# A nanobody against a Terriglobia receiver domain

A lone tyrosine, set on a strand beside a valine-rich helix, marked the binding site on the target, a response regulator receiver domain from Terriglobia. Every structure and every effect on binding described here came from computation, not experiment.

Target sequence: MAKLLLAEDDEFSRDMLVRRLERSGYETLAAPDGREAWRLARLHRPDLILMDLDMPVMDGRTAIRKLKSDPLTSPIPIIVLTAHTSVEDVAGAVGAGCQAYEAKPIVFRRLLERIEGLLQAVRPE

Starting nanobody (VHH): QVQLQESGGGLVQAGSSLRLACAATGSISTFDFLGWYRQAPGKQRGMVAIINSGGDAAYADSVKGRFTISRDNAKNTVYLQMNSLKPEDTATYYCHALNLGGPTISSDNFMYWGQGTQVTVSS

Predicted starting complex, target first:
């Protein structure tokens, strides 16, 4: 059973998405900010991270950069979930090392397909 | 299946210019974002330039004023004009394409990378 980490600061959105992911067969950890996401990723070594960019304490772009700089967590694929689609936002997230970029509002079936595709792909090293 | 094909790399002297091109083949959707990233030995891959379908562009600080990104939406091709090249520009340059798609597009909303083209700038 694949383990996911969801980093999302809005409590309602976070709880709803965790429930939907668990109903789909994933074990899901949740973090309310980038610092907690980084801590949980190091501790629990999830198979994939869903990362919102706009979070308090540590934003998602900074969190991605930290995760990809650490050999312990750098192999974990990261999907960005965000309402932000400017060239600067995309460049920042792709440059930090994300594997996919999903625009909000989230289409859940498409998100599941992306998760499954990344989990089945050659493991990031 | 989408494939990205880079061309235009090579060995040049400092102060020279190069023009990179990257053509997308396969699926015919116009990409929301096209761009160039580079990786030098021992370093992480970093953004060089990115451009959306409307022509808005962003550049790394290290290349502003020297590099210009452009795209031809009809050909699904992105270009990078590199002027006043410096030895620190030496890297493998990767083409990158991203299509966010809409709610109804499920199979073509992927991030694609080219295989890379080497640019070497001698002093």

Numbering ran sequentially along each chain, not by an antibody scheme. In the starting model, binder F33, M47, I50, N52 and A58 covered the target helix around V87, V90 and A91, while binder Y37, H96 and W113 surrounded target V94. The tyrosine, target Y101, met L98 and L100 of the binder's CDR3. Each variant carried substitutions in the parent, the best binder design up to that point.

## CDR3 along the target's strand

The first variant combined G to T at position 102, I to T at position 105 and M to V at position 111. When these were applied, binding was predicted to stay about the same, so the parent was kept. Binder T102 preserved the backbone hydrogen bond to target R110, which T105 only grazed. Binder M111 had rested on target Q99 and A100, whereas V111 met V94, C98 and Q99 and formed a backbone hydrogen bond with Q99. Further hydrogen bonds appeared elsewhere, without a net benefit.

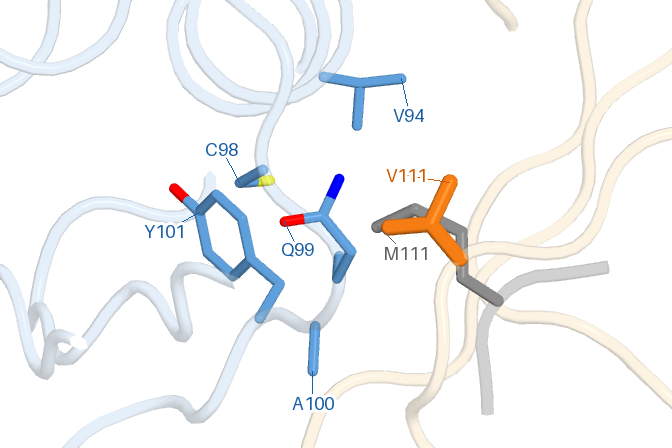
M to V at position 111 is shown near target V94, C98, Q99, A100 and Y101, with the old side chain gray, the new one orange and target residues blue. In every panel, a dashed line is a polar contact in that particular model; the text follows the consensus of the predictions, so the two can differ.

With N to Q at position 109 installed, the nanobody was predicted to be an equivalent binder, and the substitution was not kept. Binder N109 had hydrogen-bonded to target E102 and, through its backbone, to R114. The longer glutamine found no lasting partner, which suggested that these bonds contributed little.

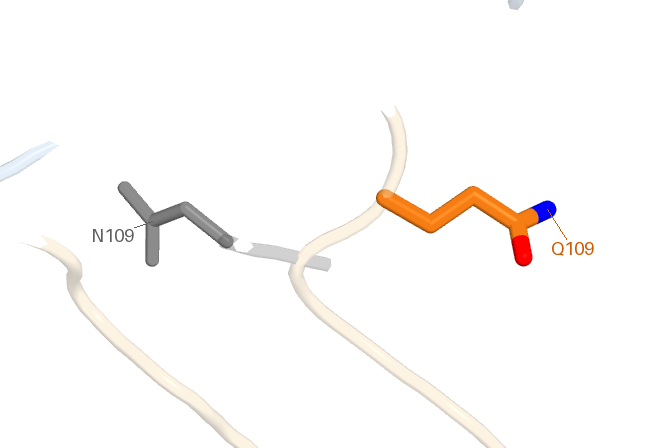
N to Q at position 109 is shown with the old binder laid onto the new pose and no target residue near enough to draw.

## The three loops and the target's helices

The variant with F to Q at position 33 was expected to bind far worse. In CDR1, F33 had covered target V87 and V90, but glutamine reached only V90. Binder I50 also lost target V90, and binder L98 lost target Y101. A polar amide was probably a poor replacement for a ring lying across nonpolar valines.

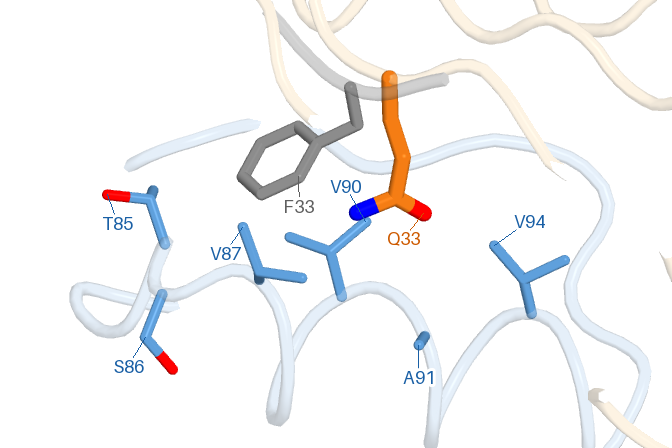
F to Q at position 33 is shown with target T85, S86, V87, V90, A91 and V94.

Next came A to W at position 58, S to K at position 106 and F to M at position 110. When these were applied, predicted binding weakened sharply. Binder A58 had sat against target V87 and E88, binder F110 had leaned on target R114, and S106 had lacked a stable partner. The variant could not be placed reliably on the target. Crowding by tryptophan was plausible, but no single substitution could be blamed.

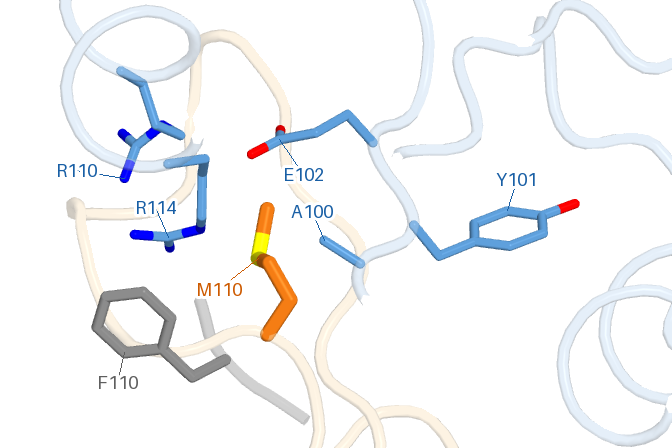
F to M at position 110 is shown with target A100, Y101, E102, R110 and R114.

With I to V at position 105 installed, the modelled binder proved about equal to the parent, which stayed. Neither side chain held steadily to the target. A new hydrogen bond from binder Q44 to target S69 brought no evident advantage.

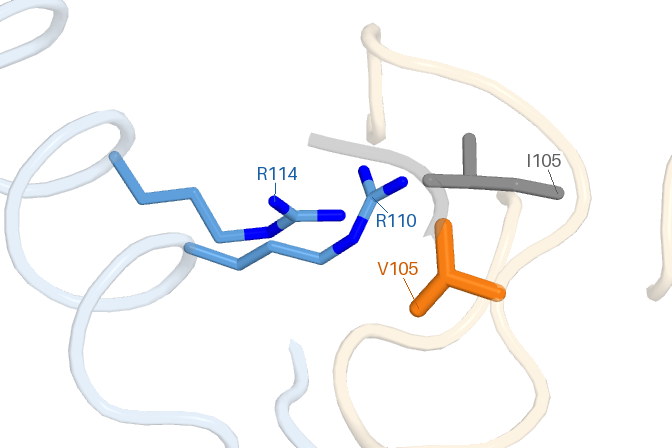
I to V at position 105 is shown near target R110 and R114, with the old binder laid onto the new pose.

The variant with F to Y at position 33 was predicted to bind about equally and was not carried forward. Tyrosine preserved the packing against target V87 and V90 and added a hydrogen bond to the backbone of T85, and binder Q44 again bonded to target S69. The shared ring seemed to matter more than the added hydroxyl.

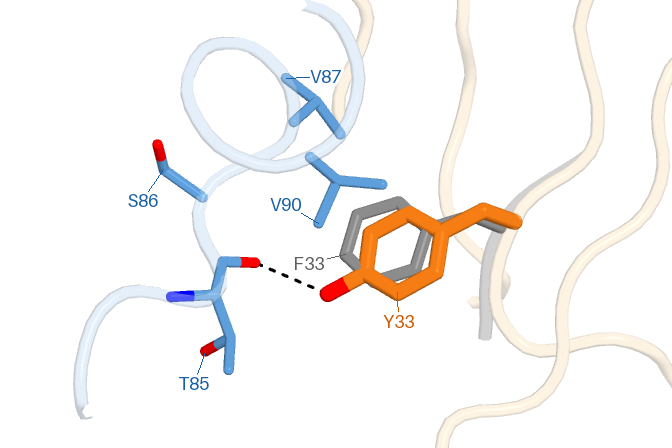
F to Y at position 33 is shown with target T85, S86, V87 and V90.

When I to P at position 105 was applied, computed binding strengthened, and this variant became the parent. Isoleucine had made no lasting contact, but proline settled against target V107. Proline restricts the backbone, so it may have held CDR3 in a shape that reached this nonpolar spot, as valine had not.

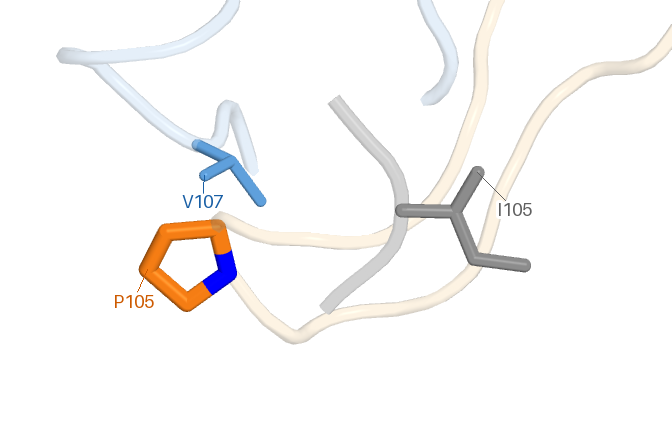
I to P at position 105 is shown beside target V107, with the old binder laid onto the new pose.

## In and around the valine patch

With D to K at position 56 installed, the nanobody was predicted to be an inferior binder. Both side chains only brushed target V87, so the contacts did not explain the cost of reversing this CDR2 charge.

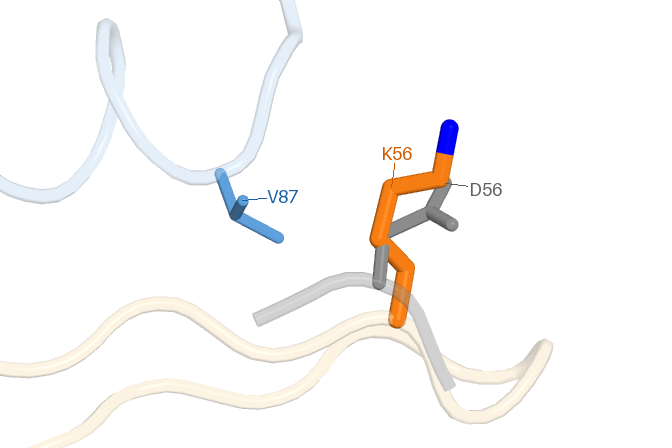
D to K at position 56 is shown with target V87.

The variant combining I to K at position 50, D to W at position 56 and G to F at position 102 was expected to bind far worse. In the parent, I50 had covered target V87, V90 and A91, D56 had grazed target V87, and the backbone of G102 had bonded to target R110. No dependable pose emerged for the variant. Burying lysine against a nonpolar patch could have been costly, although its effect was not isolated.

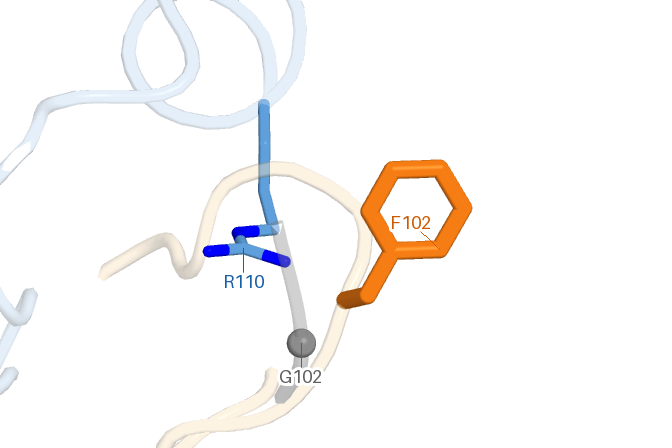
G to F at position 102 is shown near target R110, with the variant laid onto the earlier design's pose.

When F to N at position 33 was applied, modelled binding weakened greatly. The short, polar asparagine only skimmed target V87 and V90, and the nanobody shifted. Binder Y37, L98 and G102 lost their respective contacts with target G95, V90 and R110, while binder L100 gained a backbone hydrogen bond to target R114. As with glutamine, removing the ring appeared to loosen the wider interface.

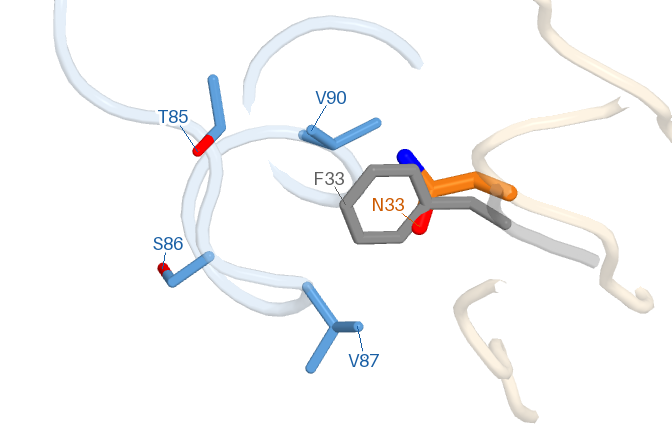
F to N at position 33 is shown with target T85, S86, V87 and V90.

With I to L at position 50 installed, the prediction was for a far poorer binder. Leucine touched target V87, V90 and A91 just as isoleucine had, though binder L98 lost target V90. Different branching may have disturbed a tight fit, but the contacts hardly accounted for so large a drop.

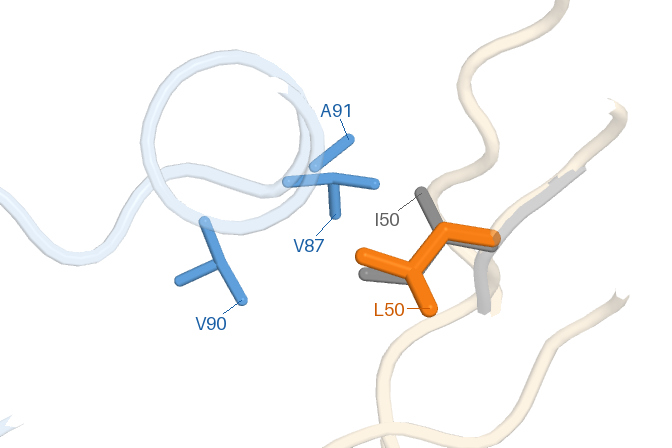
I to L at position 50 is shown with target V87, V90 and A91.

## CDR3 and its neighbours across the interface

The variant with G to F at position 102 alone was computed to bind far worse. The backbone hydrogen bond to target R110 survived, binder M111 gained target V94, and binder L98 lost target V90. The ring found no packing of its own. Since threonine had been tolerated here in a combination, bulk was a likelier cause than a strict need for glycine.

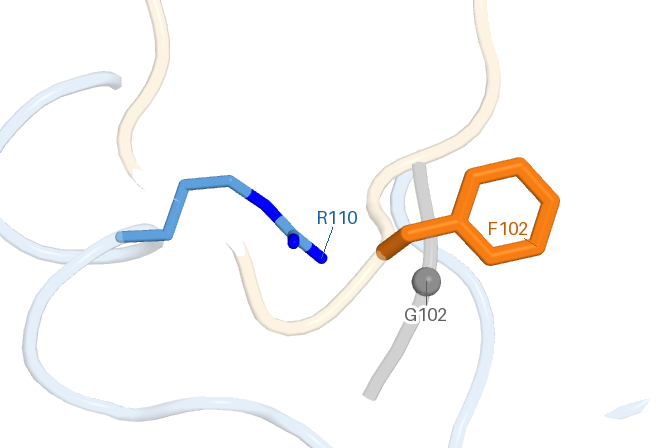
G to F at position 102 is shown with target R110.

When F to I at position 33, L to F at position 98 and P to G at position 103 were applied together, predicted binding fell steeply. Binder F33 had lain against target V87 and V90, L98 against target V90 and Y101, and P103 had just reached target V107. The new pose was too uncertain to interpret. Altered packing or a looser CDR3 might have contributed, but the effects could not be separated.

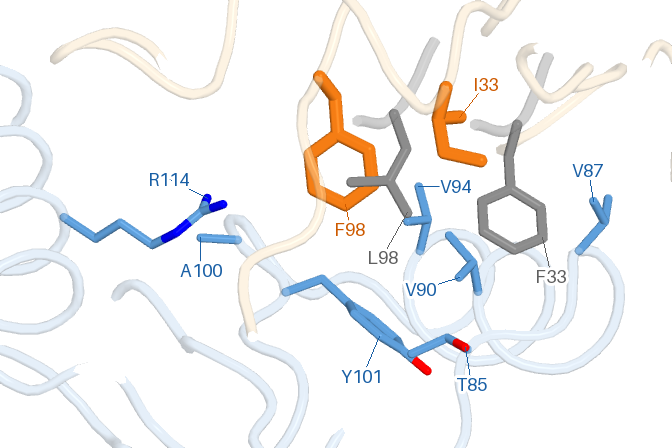
L to F at position 98 and F to I at position 33 are shown with target residues including V87, V90, V94 and Y101.

With I to V at position 50 installed, the nanobody was predicted to be a superior binder and became the parent, with P105 retained. Valine kept target A91 but gave up V87 and V90, so added contact was not the explanation. It branches at the same carbon as isoleucine, unlike leucine, and its smaller size may have eased the fit against the helix.

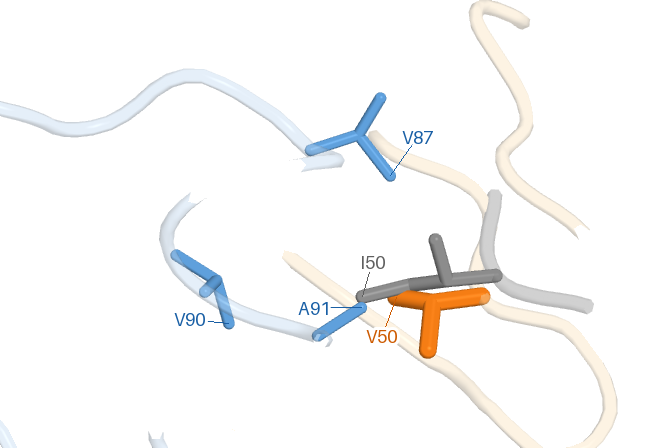
I to V at position 50 is shown with target V87, V90 and A91.

The variant with A to M at position 57, S to D at position 106 and M to F at position 111 was expected to bind better and was adopted. Binder position 57 still only grazed target V87 and E88, and position 106 still lacked a steady partner. Binder F111 kept methionine's contacts with target Q99 and A100 and extended to V94 and C98, while binder P105 regained target V107. The broader ring offered a plausible explanation, but the gain belonged to the substitutions as a group.

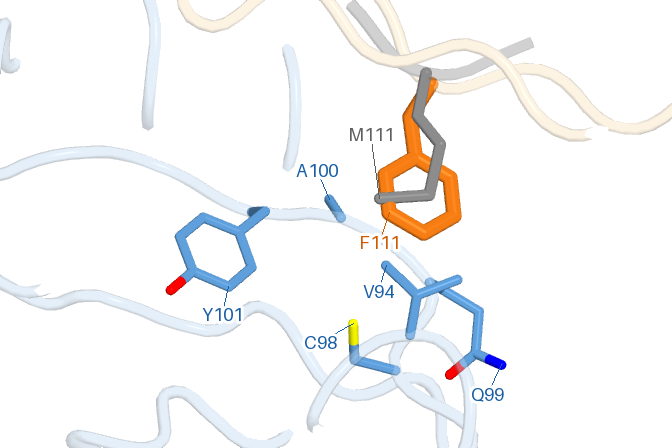
M to F at position 111 is shown with target V94, C98, Q99, A100 and Y101.

## The whole interface

That last variant was the best overall, carrying V50, M57, P105, D106 and F111. It was predicted to bind far better than the starting nanobody, and its interface was modelled with confidence.

Final nanobody: QVQLQESGGGLVQAGSSLRLACAATGSISTFDFLGWYRQAPGKQRGMVAVINSGGDMAYADSVKGRFTISRDNAKNTVYLQMNSLKPEDTATYYCHALNLGGPTPDSDNFFYWGQGTQVTVSS

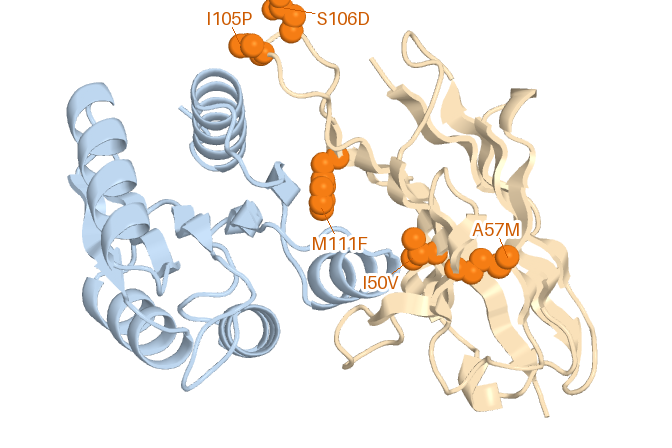
The final complex is shown with the target pale blue, the binder pale orange and the side chains that differ from the start as orange spheres.

The predictions favored a closely fitted, nonpolar surface over target V87, V90 and A91. This meant an aromatic ring at binder position 33, either phenylalanine or tyrosine, and a compact valine at position 50, which touched target V87 and A91 in the final model. Binder Y37, H96 and W113 around target V94, and L98 and L100 on target Y101, completed the core, though none was varied alone.

In CDR3, the predictions favored proline at position 105 and a small residue at position 102, whose backbone bonded to target R110. Phenylalanine at position 111 was supported only as part of a combination. Extra hydrogen bonds brought little. The substitutions to avoid, by these predictions, were polar amides at binder position 33, leucine at 50, lysine at 56 and phenylalanine at 102.